# Antibody Fv edits against a GYD domain-containing protein

The site on this GYD domain-containing protein mixes acidic side chains with exposed hydrophobic ones across a helix, several strands and nearby loops. A binder has to cover the nonpolar surface without stranding carboxylates away from water or a polar partner. All structures and binding outcomes here come from computation, not from measurement.

Target sequence: MGTYMALVDVTDETVQNVQDLATVWGDLTGDIEALGGELIDAYAILGEHDFVVIFEADGRDGAFQTSVSIERYGLDTQTMEIIPVDDLGGLVQDI

Starting Fv: VH: QVQLVQSGAEVKKPGASVKVSCKASGYISFFTRIHWVRQAPGQGLEWMGYIIPSLGITRYNEKFKGKATMTSDTSASTAYMELSSLRSDDTAVYYCARRVDPFHRGAYWGQGTTVTVSS VL: DIVMTQSPSTLSASVGDRVTITCKASQSIDNKLAWYQQKPGKAPKLLISDASTLQSGVPSRFSGSGSGTEFTLTISSLQPDDFATYFCQQSRPLPWTFGQGTKLEIK

In silico complex, binder last:
Amino acid sequence: MGTYMALVDVTDETVQNVQDLATVWGDLTGDIEALGGELIDAYAILGEHDFVVIFEADGRDGAFQTSVSIERYGLDTQTMEIIPVDDLGGLVQDI
Amino acid sequence: QVQLVQSGAEVKKPGASVKVSCKASGYISFFTRIHWVRQAPGQGLEWMGYIIPSLGITRYNEKFKGKATMTSDTSASTAYMELSSLRSDDTAVYYCARRVDPFHRGAYWGQGTTVTVSS
Amino acid sequence: DIVMTQSPSTLSASVGDRVTITCKASQSIDNKLAWYQQKPGKAPKLLISDASTLQSGVPSRFSGSGSGTEFTLTISSLQPDDFATYFCQQSRPLPWTFGQGTKLEIK
């Protein structure tokens, strides 16, 4: 189980208003849970991308499945695993 | 600081209904889930479901579909759970609970609401 | 639904003892296991998340271990304040499921 962050862009013309997005968020909550994961949070952001989505997934395969599930709603994703900064010290101790 | 404060104890007759409230203080994110968990006398804990107040989205444990109805009032920062057609085996302490961060490093529980169903 | 089986149901021990409570999941839950302490008339208190991560403010005599299907909670030196019931909980997948509890009685 890992924690992932997706940078999300709306690319489908059919996803054009707040009502449509509320439906998408609701459906994604259930879809991600069906994959054994959890949609943690989402934020509208300024700049190059439209949203940041934080989710849990069952490793790399789960993260790919989740990203594909998001993309089915007319959304593009760039997905990366994230860890707390405090955990980084433990990882670099053996390098 | 996050706190969950629940409504007071209730005594009901079979066939009645009850509505338990759970008021959250502190920050609530857009996808915050308020979970409901019950504990019958002398028994363990059972998850009943959750609500995401900002979206009005609910998920029920299949066991409690038709028994429990979860709603919320985001302007009051309050989640509700209504139990219908009460029976004596609905006697339990009902808790609300939430998780506070994406790495499961915290949890907050309400103090519990005792619902007693007796004839 | 994932069945969580906890043992023992009741445990009597003396102050200073090392005690171990076990929890077995009916299928792998990776590390998605939490331990709770509950005292009479009070809500459950989270002690350990993700099988082994000690929560802030929880004494270091508490520790958790395990992954997959078998998990343990250990109290290295039992204190009077540790008299309580202990529950394990799996948190993914839904529904959440809990062990039946272990009542820890201090002699």

Binder residues carry a VH or VL prefix, and unprefixed residues belong to the target. Numbering is sequential along each chain and follows no antibody scheme.

In the starting design, which is the first lead, VH R33, VH R59, VH R99, VL K32 and VL R92 face the target glutamates E33, E38 and E56. VH F31 lies against W25 and a neighboring strand, while VH F103 covers T3 and the loop from I82 to P84.

## VH R33Y and VH I57S

Pairing VH R33Y in CDR-H1 with VH I57S in CDR-H2 leaves computed binding about level, and neither edit is kept. The tyrosine gives up salt bridges to E33 and E38, but retains the hydrogen bond to the L39 backbone and rests against T29 and L39. The serine largely lets go of G26. New salt bridges from VH R105 to E38 and E56 may offset these losses.

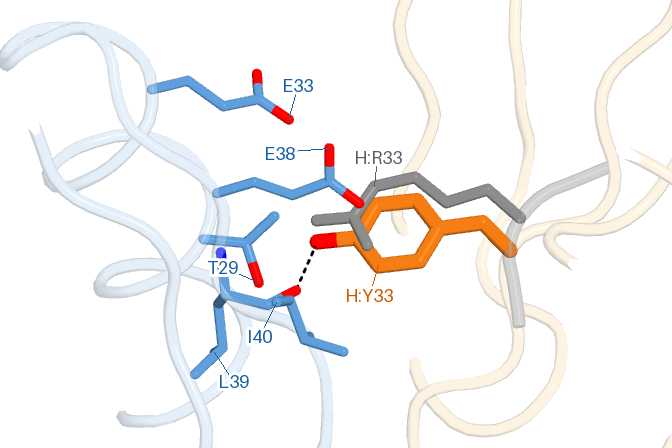
VH R33Y near T29, E33, E38 and L39, with the old side chain gray, the new one orange and target residues blue. Here and below, any dashes link polar atoms that lie close in one sampled model; some don't hold up in repeat predictions, and the text doesn't count them.

## VH P102V

VH P102V, in CDR-H3, gives a predicted gain and becomes the current lead. Proline only grazes the strand residues I40 and I54, whereas valine packs against them, a hydrophobic match that probably explains the result. Nearby, VH H104 moves its hydrogen bond from E56 to E38 and settles against E38 and I40.

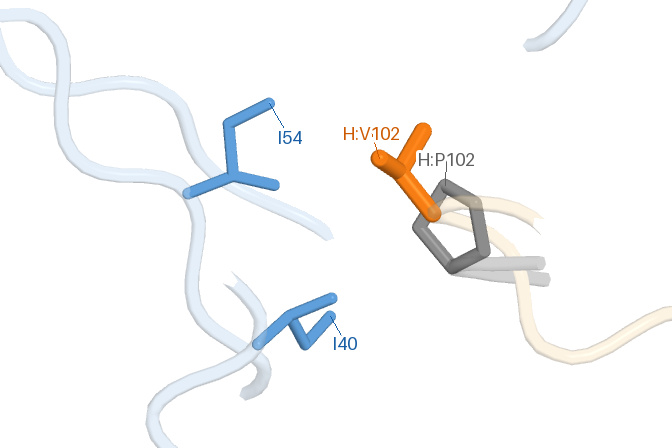
VH P102V beside target I40 and I54.

## VH F103L

With VH F103L in CDR-H3, computed binding goes down, so phenylalanine stays. Leucine still reaches T3 and P84 but loses I82 and I83. Hydrophobicity alone seems insufficient here, since spanning this loop appears to take a broad ring.

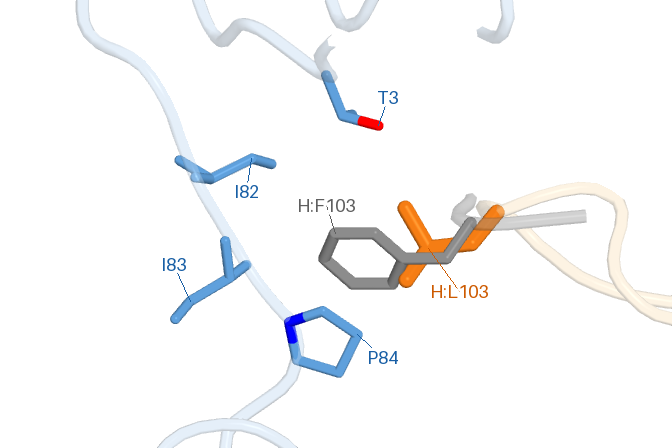
VH F103L with target T3, I82, I83 and P84.

## VH F31V

The candidate with VH F31V in CDR-H1 ranks worse and is dropped. Phenylalanine reaches from W25 on the helix to L39, D41 and A42 on the strand. Valine holds only L39 and D41, and is probably too short to bridge helix and strand.

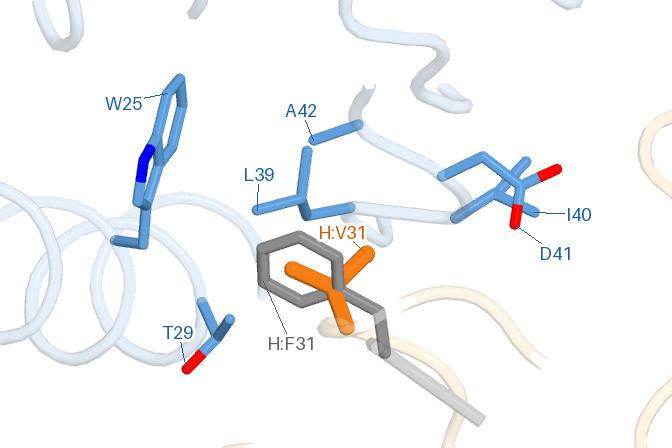
VH F31V among target W25, L39, D41 and A42.

## VH I57N

VH I57N makes no clear predicted difference and is not adopted. Isoleucine's nonpolar contact with G26 on the helix becomes a hydrogen bond to that residue's backbone. Glycine leaves its backbone accessible, and either way of meeting it seems about equally useful.

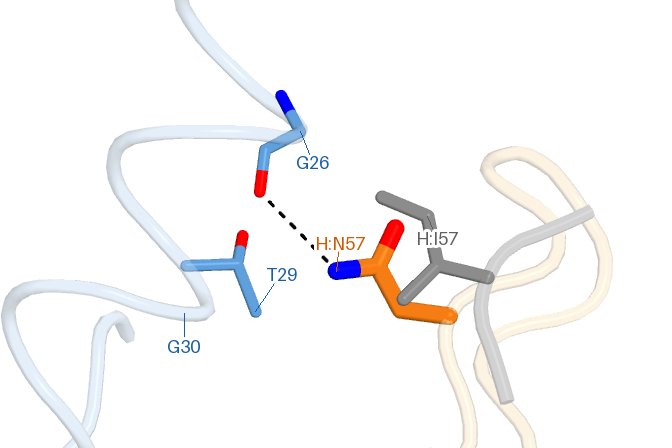
VH I57N near target G26, T29 and G30.

## VL R92H

In CDR-L3, VL R92H ranks alongside the current lead, which stands. Histidine loses the salt bridges to E38 and E56, but stays against M1 and hydrogen bonds to the G36 backbone. VH R33 also loses its bridge to E33. The new backbone bond may partly make up for the missing charge pairs.

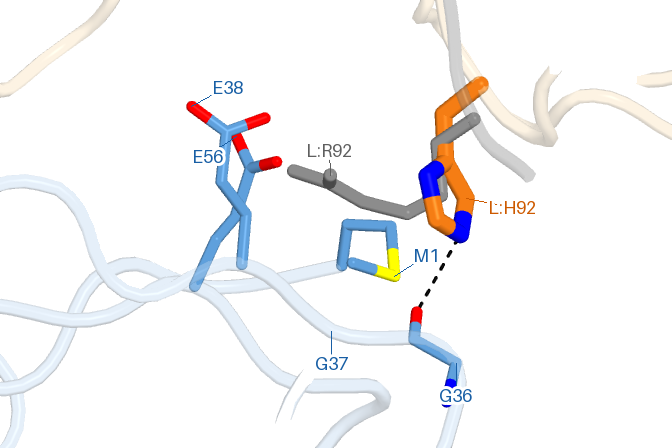
VL R92H with target M1, G36, G37, E38 and E56.

## VH H104V

The predicted effect of VH H104V in CDR-H3 is neutral, and histidine is retained. Valine makes no lasting target contact, giving up E38 and I40. Meanwhile VH R99 and VH R105 form salt bridges with E56, which suggests that neighboring arginines can compensate.

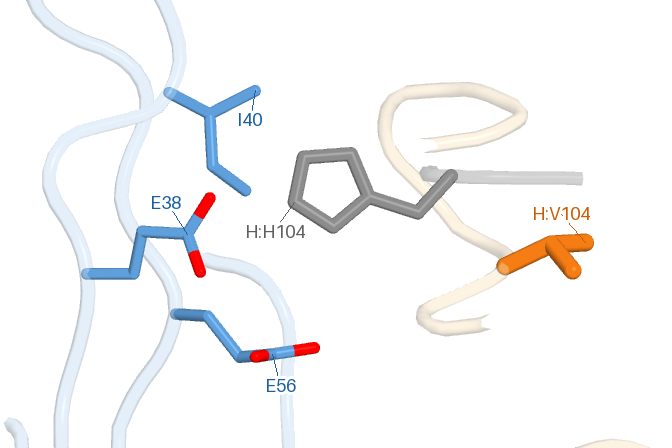
VH H104V near target E38, I40 and E56.

## VH V102R

VH V102R yields a poorer predicted binder and is set aside. Arginine forms a salt bridge with D41 and a hydrogen bond with Y43, but abandons the packing on I40 and I54. Even on an acidic target, added charge pairing apparently does not repay placing a long, charged side chain at a hydrophobic spot.

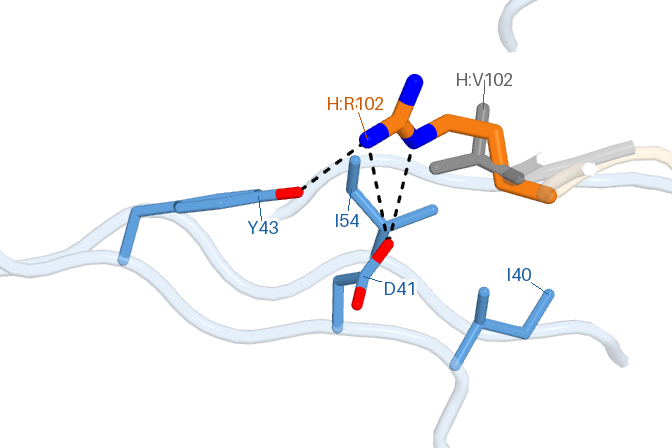
VH V102R with target I40, D41, Y43 and I54.

## VH R33W

VH R33W brings a large predicted loss and is rejected. Arginine engages E33, E38 and the L39 backbone, but the tryptophan candidate has no reliable modelled pose, so its contacts cannot be compared. Because tyrosine is tolerated here alongside VH I57S, the bulk of the indole is a likelier cause than lost charge alone.

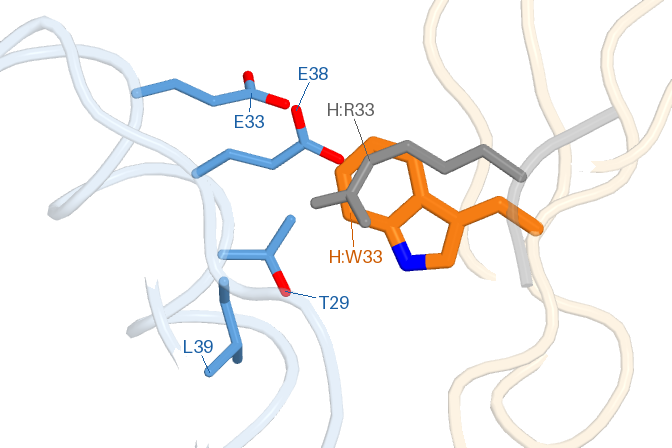
VH R33W with target T29, E33, E38 and L39.

## VH F103L and VH H104Q

Together, VH F103L and VH H104Q rank worse, leaving the current lead in place. Leucine again misses I82 and I83, and glutamine only skims E38 and I40, where histidine sits closely. The leucine is unfavorable by itself, so the glutamine need not be at fault.

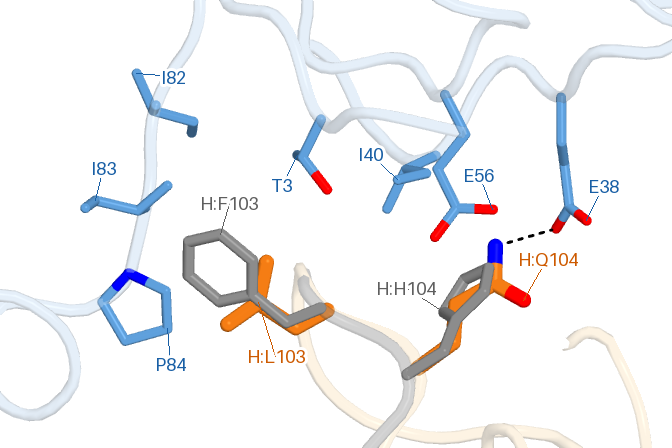
VH F103L and VH H104Q near target T3, E38, I40 and I82 to P84.

## VH V102S

Computed binding falls with VH V102S, and valine stays. Serine makes only marginal contact with T3, I40 and I54. Its small, polar side chain is probably a poor partner for the isoleucines that valine covers.

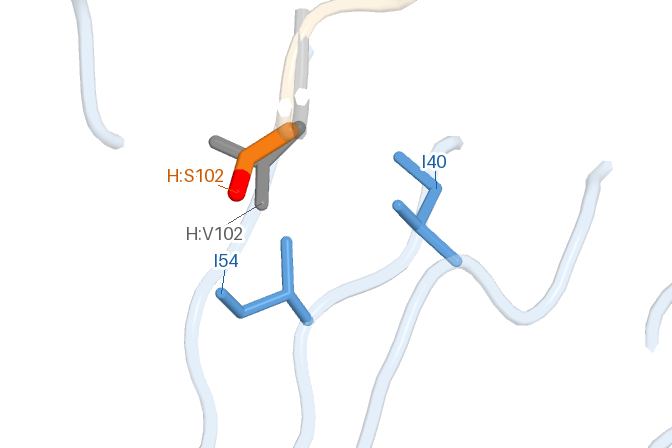
VH V102S beside target I40 and I54.

## VL R92G

VL R92G has a negative predicted effect and is not kept. Removing the side chain removes packing on M1 and G37 and the salt bridges to E38 and E56, with nothing steady in their place. Given that histidine is tolerated, this position seems to need a side chain that reaches the target, though not necessarily a charged one.

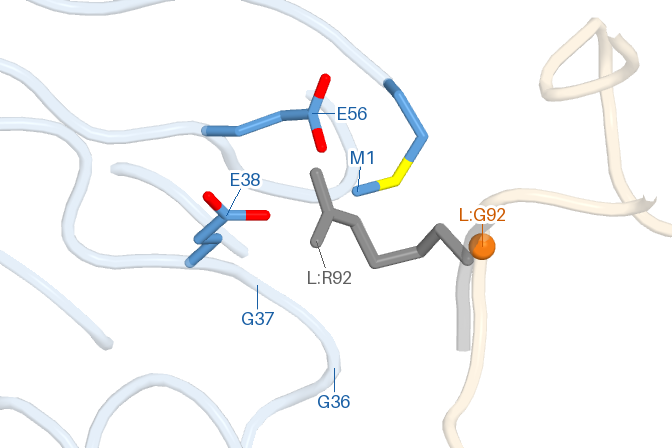
VL R92G with target M1, G37, E38 and E56.

## VH R59K

After VH R59K in CDR-H2, computed binding is essentially unchanged, and the current lead holds. Lysine keeps the positive charge but scarcely reaches E33, arginine's salt-bridge partner. That bridge may be dispensable because VH R33 and VH Y50 also serve E33.

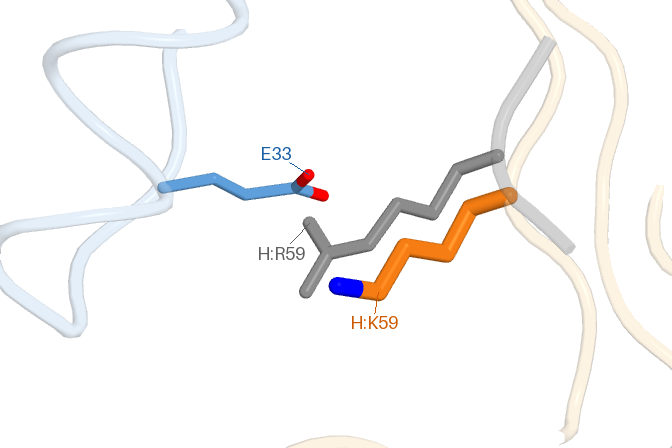
VH R59K beside target E33.

## VH I57V

The VH I57V candidate ties with the current lead and is not carried forward. Valine, a carbon shorter, nearly loses touch with G26. As with serine and asparagine here, the result suggests that packing on G26 contributes little.

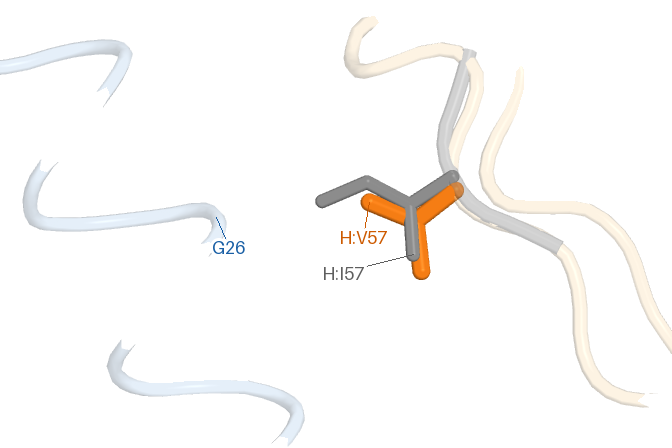
VH I57V beside target G26.

## VH S29G

Computed binding goes up with VH S29G in CDR-H1, which joins VH P102V in the current lead. The serine's hydrogen bond to D41 disappears, but VH Y27 and the backbone of VH F30 now bond to D41, and VH F30 rests on A42. Glycine's conformational freedom may let the loop settle closer to the strand.

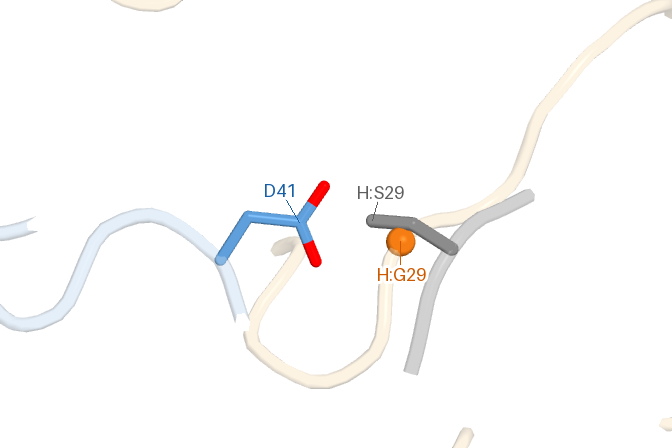
VH S29G beside target D41.

## VH F103Y and VH R105V

Combining VH F103Y and VH R105V in CDR-H3 produces a predicted loss, and both are discarded. Tyrosine keeps T3, I83 and P84 but loses I82. Valine forfeits arginine's salt bridge to E56 and finds no stable partner. Either change could be responsible, as neither is tested alone.

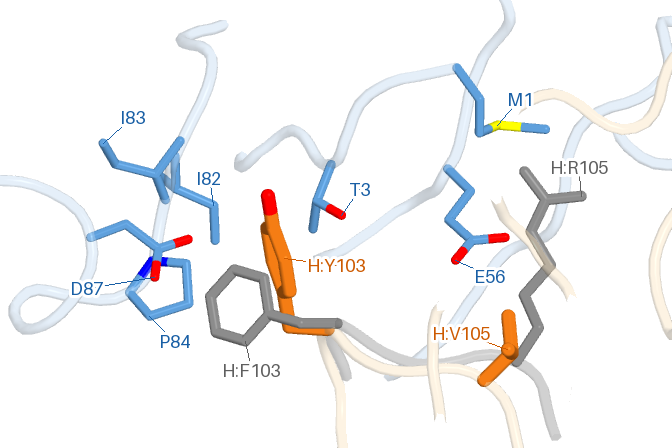
VH F103Y and VH R105V near target T3, E56, I82 to P84 and D87.

## VH F31I and VL D30E

With VH F31I and the CDR-L1 edit VL D30E, the candidate ranks worse and is passed over. Isoleucine stays on L39, I40 and D41 and adds a backbone hydrogen bond to D41, but loses W25, T29 and A42. VL E30 remains an acid close to D58, so that repulsion persists. The lost helix contact echoes VH F31V and is a plausible cause, although the pair cannot be separated.

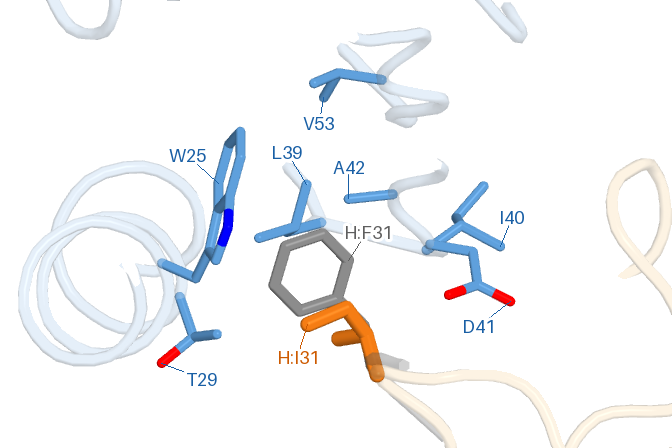
VH F31I among target W25, T29 and L39 to A42.

## VH V102A and VL L94Y

VH V102A with VL L94Y in CDR-L3 makes a better predicted binder, and both edits enter the current lead. Alanine trades packing on I40 and I54 for a backbone hydrogen bond to T3. Where leucine hardly meets E33, tyrosine lies against it and hydrogen bonds to E38. A ring tipped with a hydroxyl plausibly suits these glutamates, but neither edit can be credited separately.

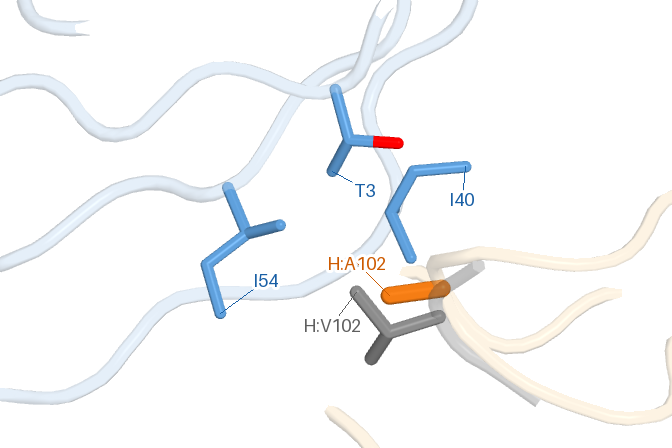
VH V102A with target T3, I40 and I54.

## VH S29G, VH P102A and VL L94Y together

The best design overall differs from the start by VH S29G, VH P102A and VL L94Y. It ranks far better than the start in computed binding, and its interface is predicted with confidence.

Final Fv: VH: QVQLVQSGAEVKKPGASVKVSCKASGYIGFFTRIHWVRQAPGQGLEWMGYIIPSLGITRYNEKFKGKATMTSDTSASTAYMELSSLRSDDTAVYYCARRVDAFHRGAYWGQGTTVTVSS VL: DIVMTQSPSTLSASVGDRVTITCKASQSIDNKLAWYQQKPGKAPKLLISDASTLQSGVPSRFSGSGSGTEFTLTISSLQPDDFATYFCQQSRPYPWTFGQGTKLEIK

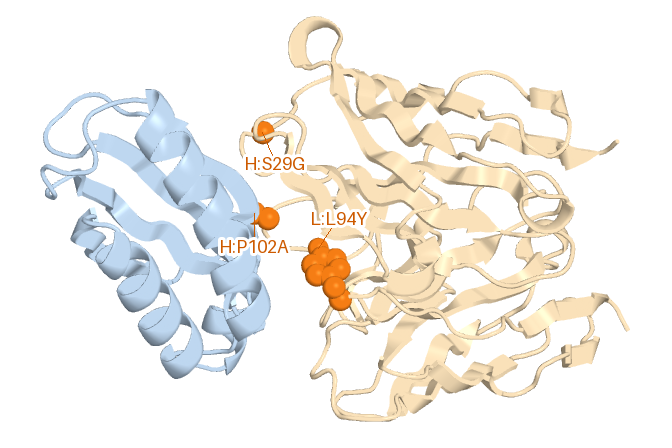
The final complex, with the target pale blue, the binder pale orange and side chains that differ from the start as orange spheres.

## What this target wants from a binder

The predictions favor phenylalanine at VH 31, spanning W25 and the strand from L39 to A42, and at VH 103, covering T3 and I82 to P84. Between these anchors, they favor polar partners for E33, E38 and E56. The best design supplies arginines at VH 33, VH 99, VH 105 and VL 92, although individual salt bridges can be traded for other contacts.

Small side chains are preferred at VH 29, where glycine appears to help its neighbors reach D41, and at VH 102, which does best with a compact nonpolar residue: valine, or alanine when paired with tyrosine at VL 94. VH 57, VH 59 and VH 104 tolerate the single edits tried.

The predictions argue against smaller aliphatic replacements for either phenylalanine, tryptophan at VH 33, serine or arginine at VH 102, and glycine at VL 92.